User: One acidic residue stands out on this target, a response regulatory domain-containing protein: a glutamate at the edge of a patch made mostly of greasy side chains. What does a small two-helix binder need in order to sit there? These are the sequences I have.
Target: MADPTSTTTPKPRVLVADDEQVIANTLAIILNQAGFEARAVFSGEKAVESLDSFQPDMLISDVIMTGMTGIEAAIITRNKLPKCKILLFSGQAATADLLEKARTQGHEFEILAKPVHPTDLLAKLRG
Starting binder: QKKKKKKLEEYFEELMTLMELLPYLFELFEKSDDGTSEEIKKIIVKLIKKVVEIFKKIIKLLQ

Computed backbone of the complex, before any changes:
């Protein structure tokens, strides 16, 4: 048991995608302070591009983003990293149709309703 | 008319998310050492500026 160096337990890696940069950055800071290793990206395309290099354990994403939607990014993420936990932020009327369409196509995701409460977010990621 | 109402709902949802995040940033600011607190302060300022921007967009939409 006499190890001259200590090893740190790996923090779960969380990729946060939101094209509103202040939101993505704020969520990443909250998560980093809560014991995660979080990175913010500001598009679905960047989220997908980051999968190989960052290897996230979790993706949290807004559904509506300029360009690639969070649903599209989530589908790609599930295909590339099947163990990655995925959580989508959903507004009420703006996203309900998109989520139902994805569901009828065989894609169902865990949802956190807007407005985003950090306590609820942390509970979802830990649970 | 319906397009305006949909845009207003989008602004309101964004505004509410920012307002829910702000108290957590203030709590982190108060609990952190001086170096970390300075970085968190910069983020609080950016968040508040975004809130002001959204209020301006709402006012313009309603005029």

Advisor: That glutamate is target E20. Beside it, target V22, I23, T26, I29 and I30 form a largely greasy helical face, P118 and L122 add to it from another helix, and the loops around Q92 and K114 to H117 offer polar groups. In the starting binder, helix 1 supplies most of the contacts, including L18, L21, Y24, L25 and L28. From helix 2, K50 forms a salt bridge with target E20. Both the complexes and the verdicts on binding are computed, not measured in a lab.

User: Trial 1 makes two mutations in helix 1, L18->H and E20->Q. Would this variant bind the target better or worse than the parent?

Advisor: Neither; predicted binding is about the same, so the starting binder remains the parent. Binder L18 rests against target I23, and H18 keeps that contact while also touching target E20. Binder E20 hydrogen-bonds to target H117 and touches P115. Q20 keeps the H117 bond and adds one to the backbone of V116, but leaves P115. Small gains and losses may cancel here.

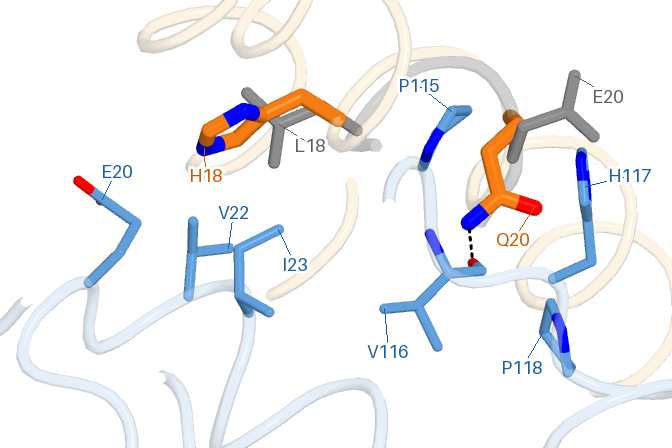
Binder mutations L18->H and E20->Q, old side chains gray and new ones orange, near target I23, V116 and H117 in blue. Each close-up shows one of several predicted models, with close polar atoms joined by dashes; the text counts only contacts that most of the models share.

User: Trial 2 pairs L21->R in helix 1 with K50->P in helix 2. Would that variant bind the target less well than the parent?

Advisor: Yes, far less well, by prediction, and the parent stays. L21 nestles among target I23, T26 and P118, while K50 bridges to target E20. With both changed, the model can't place the binder reliably, so there are no new contacts to read. A plausible reason is that R21 brings charge to a greasy spot as P50 removes a charge that E20 attracts. The pair can't be separated.

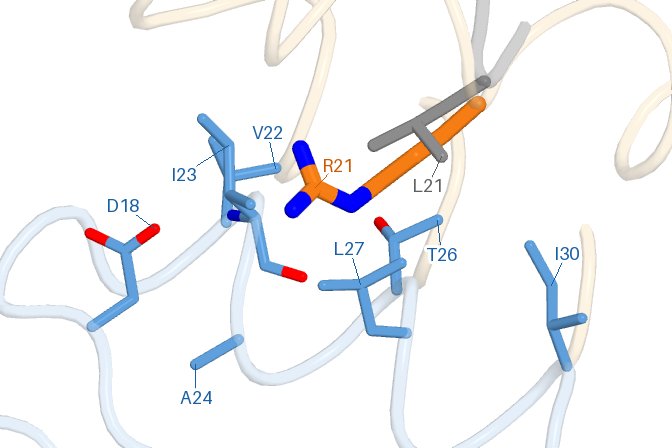
Binder mutation L21->R, with the variant laid onto the earlier design's pose, near target I23, T26 and L27.

User: Trial 3 puts E9->I and E20->N into helix 1. Judge the variant: does binding to the target drop?

Advisor: No, it climbs in the predictions, and both mutations carry forward into a new parent. E9 has no steady partner, and I9 only grazes target A93. N20 gives up E20's contact with P115 and its bond to the H117 side chain, but it still touches H117 and now hydrogen-bonds to the backbone of V116. Binder T17 gains a bond to that same backbone. A short, neutral, polar side chain seems to suit this loop, though I9 may contribute.

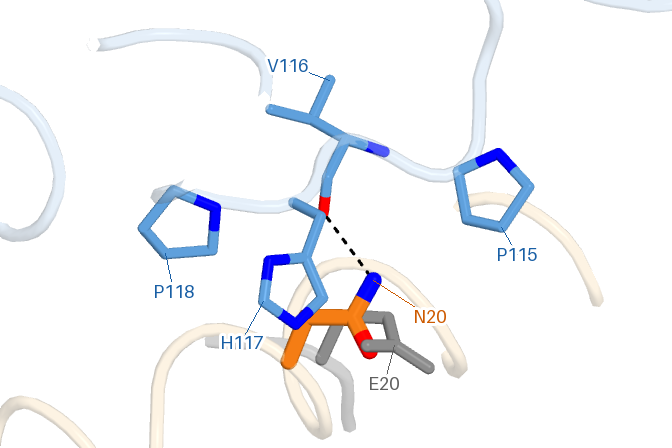
Binder mutation E20->N beside target P115, V116 and H117.

User: Trial 4 changes four positions: E10->F, E13->D and E14->L in helix 1, and K50->M in helix 2. Assess whether this damages binding to the target.

Advisor: It does; predicted binding suffers badly, and the parent is kept. F10 finds no steady contact. E13 had touched target G91 and K114 and bonded to the backbone of Q92, whereas the shorter D13 only skims P115. L14 replaces a negative charge near target E20 and touches I23. M50 reaches V22 but can't form the salt bridge to E20. Losing that charge pair is a reasonable suspect, but four mutations share the blame.

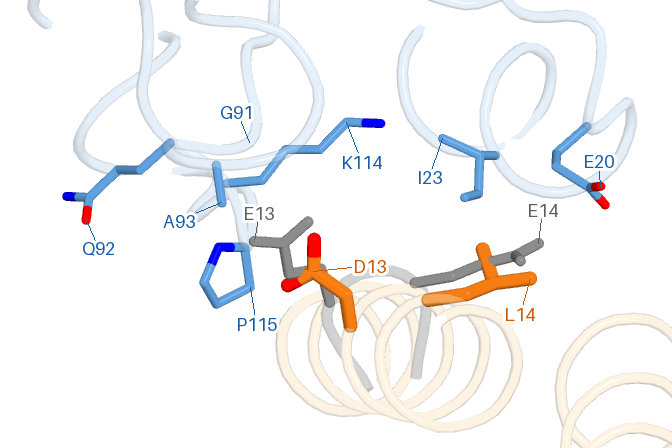
Binder mutations E13->D and E14->L near target E20, I23, Q92 and K114.

User: Trial 5 stays in helix 2, with I43->V, K46->Q, L47->N and K49->E. My colleague thinks this variant binds the target more poorly than the parent. Is that true, in your opinion?

Advisor: No, it is predicted to bind more strongly, and all four mutations join the parent. V43 shifts from target I29 to T26. L47 had leaned on V22, while N47 touches T26 and hydrogen-bonds to it. Position 46 stays at the fringe near V22, and position 49 touches nothing steadily before or after. The new polar match between N47 and T26 may help, but no variant isolates it.

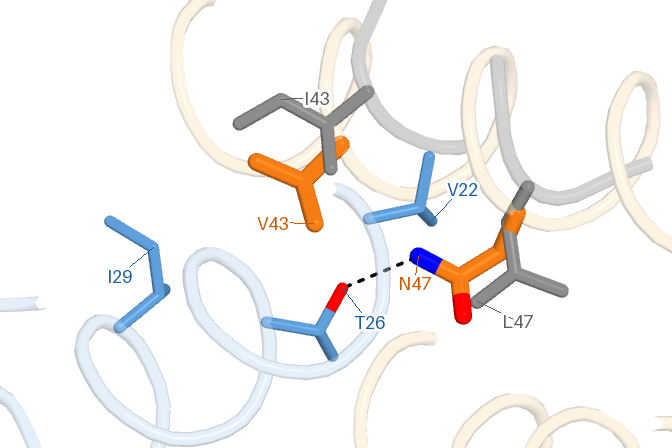
Binder mutations I43->V and L47->N near target V22, T26 and I29.

User: Trial 6 places two aromatics in helix 1, T17->F and N20->F. Does the binder become less sticky toward the target?

Advisor: Yes, less sticky, according to the model, so the parent is unchanged. F17 covers more greasy surface, touching target I23, L27, F89 and V116, and F20 lies against P115, V116 and H117. But T17 and N20 had each hydrogen-bonded to the backbone of V116, and phenylalanine's side chain can't do that. Losing both bonds probably outweighs the added greasy contact.

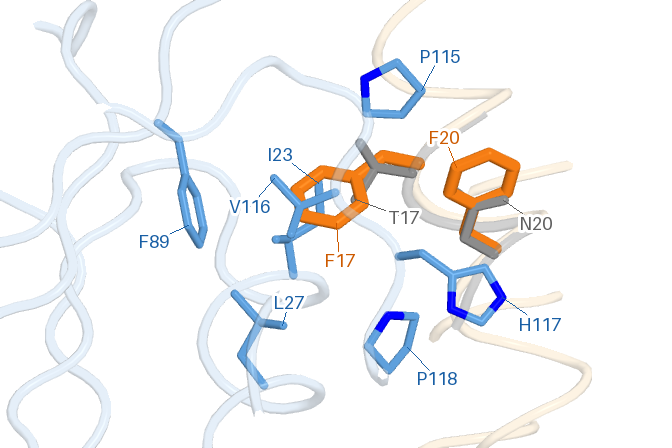
Binder mutations T17->F and N20->F near target I23, F89, V116 and H117.

User: Trial 7 combines Y24->G in helix 1 with K50->Q in helix 2. Would it bind the target better or worse than the parent?

Advisor: Worse than the parent, in the predictions, so neither mutation is kept. Y24 spans target I30, P118 and L122, and G24, with no side chain, touches none of them steadily. Q50 still meets V22 but, being neutral, loses the salt bridge to target E20. Either loss could matter, and the trial doesn't say which weighs more.

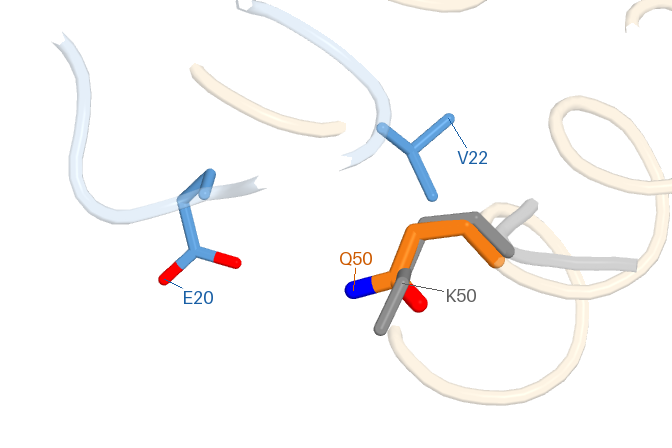
Binder mutation K50->Q near target E20 and V22.

User: Trial 8 makes E14->D, L21->K and Y24->H in helix 1, plus E39->D in helix 2. Would the variant bind the target less well than the parent?

Advisor: Yes, much less well, as modelled, and the parent stands. The prediction gives no dependable placement, so the new side chains can't be assigned contacts. In the parent, L21 sits against target T26 and P118, Y24 covers I30, P118 and L122, E14 lies uncomfortably near E20, and E39 merely grazes I29. Charged K21 in a greasy pocket is a likely problem, as R21 was, but both arrived with other mutations.

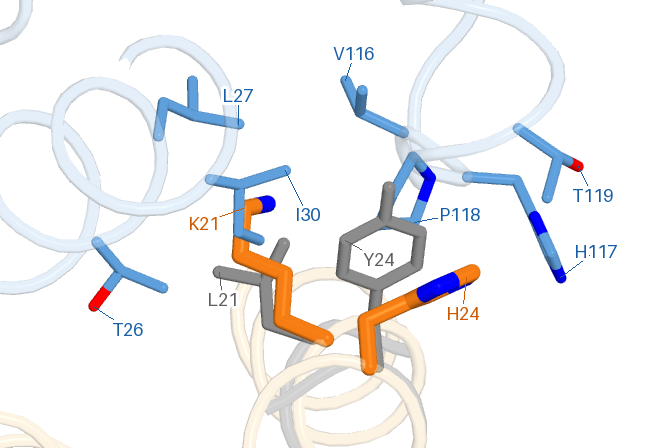
Binder mutations L21->K and Y24->H near target T26, L27, I30 and P118.

User: Trial 9 tests E10->Y and Y24->V, both in helix 1. Judge it: does binding to the target drop?

Advisor: No, it is expected to hold steady, and the parent remains as it was. V24 keeps Y24's contacts with target I30 and P118 but no longer reaches L122. Y10 trades E10's contact with A93 for faint approaches to D19 and K114. Binder E14 also gains a salt bridge with K114. V24 is still greasy, which may be why it is tolerated, though the other changes could hide a cost.

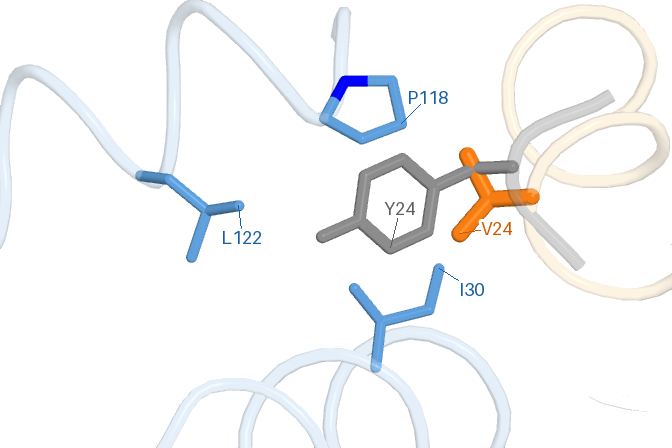
Binder mutation Y24->V near target I30, P118 and L122.

User: Trial 10 has S37->A and E39->D, both in helix 2. Assess whether they damage binding to the target.

Advisor: They don't; predicted binding is stable, and the parent is retained. S37 has no steady target contact, and neither does A37. E39 only brushes target I29, and the shorter D39 loses even that. With so little at stake in the interface, a level result is unsurprising.

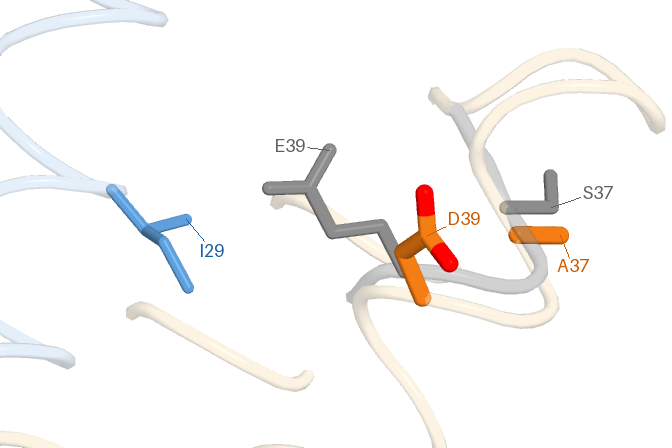
Binder mutations S37->A and E39->D near target I29.

User: Trial 11 joins L28->Q, near the end of helix 1, with N47->F in helix 2. My colleague expects poorer binding than the parent's. What is your opinion?

Advisor: Your colleague is right, as far as the predictions go: binding falls sharply, and the parent is kept. Q28 exchanges L28's contact with target I30 for one with I29, and hydrogen-bonds to Q33. F47 gives up the bond to T26 and moves onto V22, while V43 also leaves T26. The lost contacts around T26 may contribute, but they don't fully explain so large a fall.

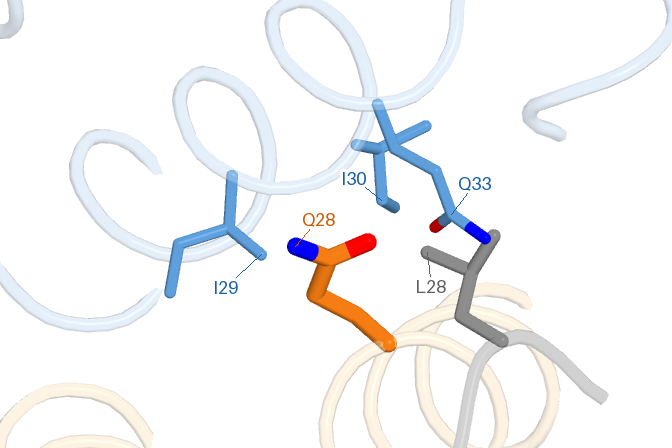
Binder mutation L28->Q near target I29, I30 and Q33.

User: Trial 12 makes E14->L and L28->M, both in helix 1. Does the binder become less sticky toward the target?

Advisor: No, it becomes stickier, by prediction, and both mutations enter the parent. E14 had put one negative charge near another, target E20. L14 removes that clash of like charges and adds contact with I23. M28 keeps L28's contacts with I30 and Q33 and also reaches I29. Relief at position 14 is a sensible reason, but M28 may share the credit.

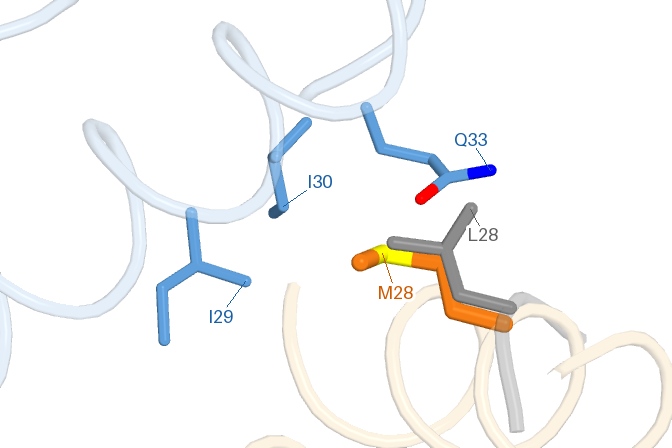
Binder mutation L28->M near target I29, I30 and Q33.

User: Trial 13 changes helix 1 at four places: E13->D, L14->R, L21->F and M28->F. Is this better or worse than the parent?

Advisor: Neither; predicted binding is about the same, and the parent stays. D13 swaps E13's contacts with target G91 and Q92 for K114. R14 forms salt bridges with D19 and E20 and still touches I23. F21 spreads over I23, T26, L27, I30 and P118, while F28 keeps I30 and Q33 but leaves I29. Gains and losses may balance, so this doesn't show that each mutation is neutral alone.

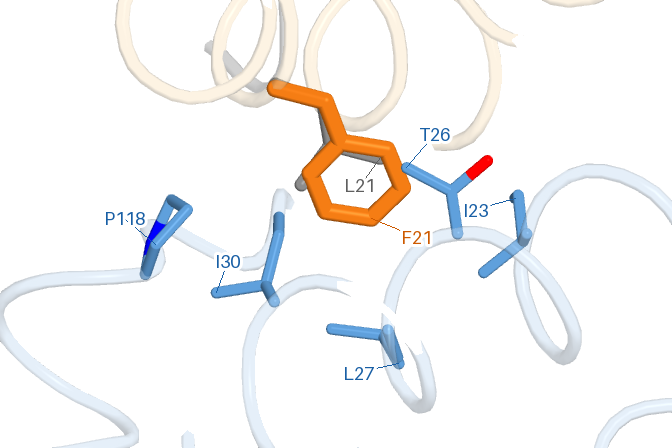
Binder mutation L21->F near target I23, T26, L27, I30 and P118.

User: Trial 14 brings E13->Q in helix 1 together with Q46->E, N47->H and K50->I in helix 2. Would it bind the target less well than the parent?

Advisor: Yes, far less well, the model predicts, and none of the four is kept. Q13 loses E13's bond to the Q92 backbone and hovers near target G91 and P115. E46 gains contact with V22. H47 keeps the hydrogen bond to T26 and adds V22. I50 holds V22 but has no charge to pair with E20. The lost salt bridge is again a fair suspect, though not an isolated one.

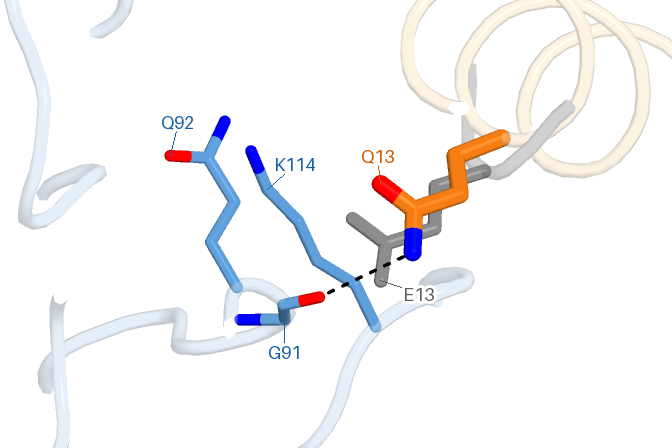
Binder mutation E13->Q near target G91, Q92 and K114.

User: Trial 15 repeats E13->Q and adds T17->V, both in helix 1. Judge the variant: does binding to the target drop?

Advisor: Yes, it drops in the predictions, and the parent holds. This time Q13 has no steady contact at all. V17 touches target I23 and P115 but gives up T17's hydrogen bond to the backbone of V116, which a greasy side chain can't replace. Together those polar losses may explain the decline; neither is tested alone.

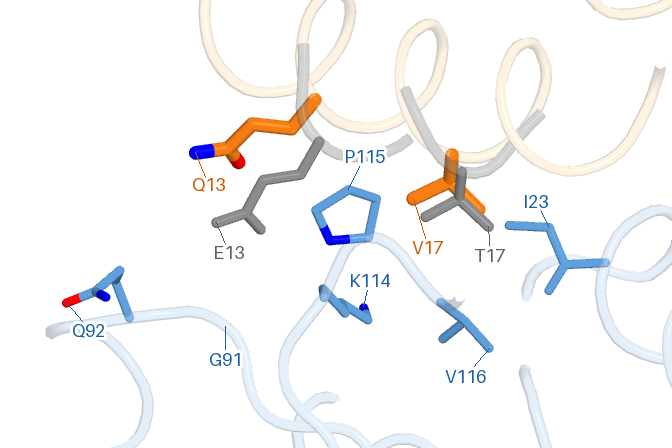
Binder mutations E13->Q and T17->V near target I23, Q92, P115 and V116.

User: Trial 16 pairs L18->F in helix 1 with G35->K in the loop between the helices. Assess whether that damages binding to the target.

Advisor: It doesn't; predicted binding is stable, so the parent is unchanged. F18 keeps L18's contact with target I23 and adds V22. Position 35 has no steady contact either way. Meanwhile E13 loses its bond to the Q92 backbone and T17 its bond to the V116 backbone. The larger greasy contact may offset those losses.

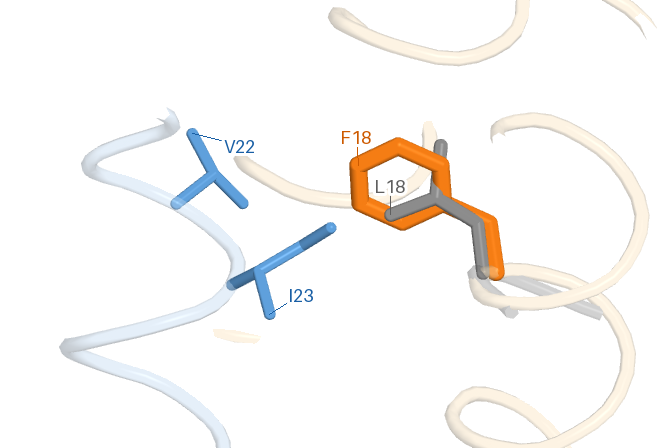
Binder mutation L18->F near target V22 and I23.

User: Trial 17 keeps the L18->F idea but pairs it with E30->K, also in helix 1. My colleague thinks it binds more poorly than the parent. Do you agree?

Advisor: No, binding is predicted to be comparable, and the parent stays. F18 again touches target V22 and I23, and the same bonds from E13 and T17 disappear. Position 30 has no steady target contact as E or K. The matching result suggests that F18 brings no clear net gain in this setting.

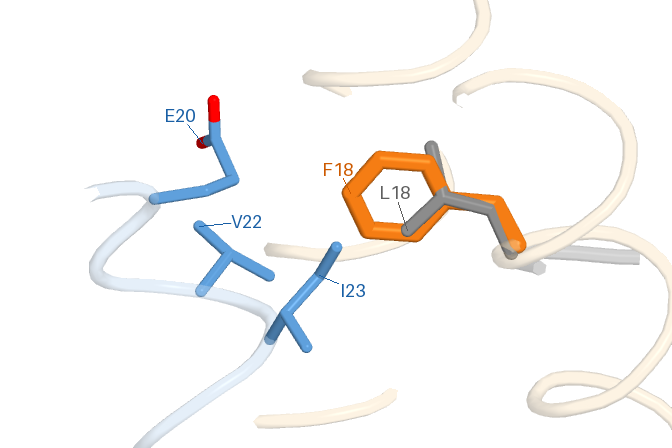
Binder mutation L18->F near target E20, V22 and I23.

User: Which design is the overall best, then, and what does this target want from a binder?

Advisor: The best is the parent that emerged from trial 12, predicted to bind far better than the starting binder. It carries E9->I, E14->L, E20->N, L28->M, I43->V, K46->Q, L47->N and K49->E.
Final binder: QKKKKKKLIEYFELLMTLMNLLPYLFEMFEKSDDGTSEEIKKVIVQNIEKVVEIFKKIIKLLQ

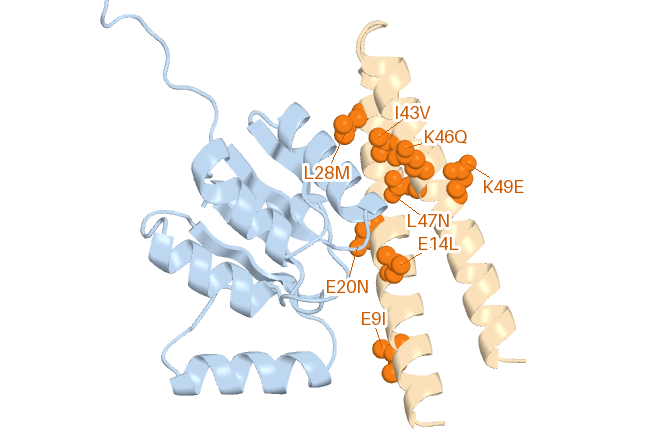
The whole final complex, target pale blue and binder pale orange, with side chains that differ from the start as orange spheres.

The predictions favor a greasy core on helix 1. Position 21 should stay greasy to meet target T26 and P118: L serves well, F is tolerated in a mixture, and both variants with a charge there fail badly. Position 24 wants a side chain with greasy reach toward I30 and P118, so Y or perhaps V, but not G. Position 28 suits M against I29 and I30, and position 18 accepts L or F beside I23.

Around that core, polarity needs to be matched. N at position 20 and T at position 17 suit the V116 backbone, though T17's bond can vanish without a predicted loss. E at position 13 is the safer choice near Q92, since both trials with Q decline. N at position 47 pairs with T26.

Finally, respect target E20. Keep K at position 50, because every variant lacking it is predicted to be worse, though always alongside other mutations. At position 14, avoid another negative charge: L is favored, and R is tolerated in a mixture.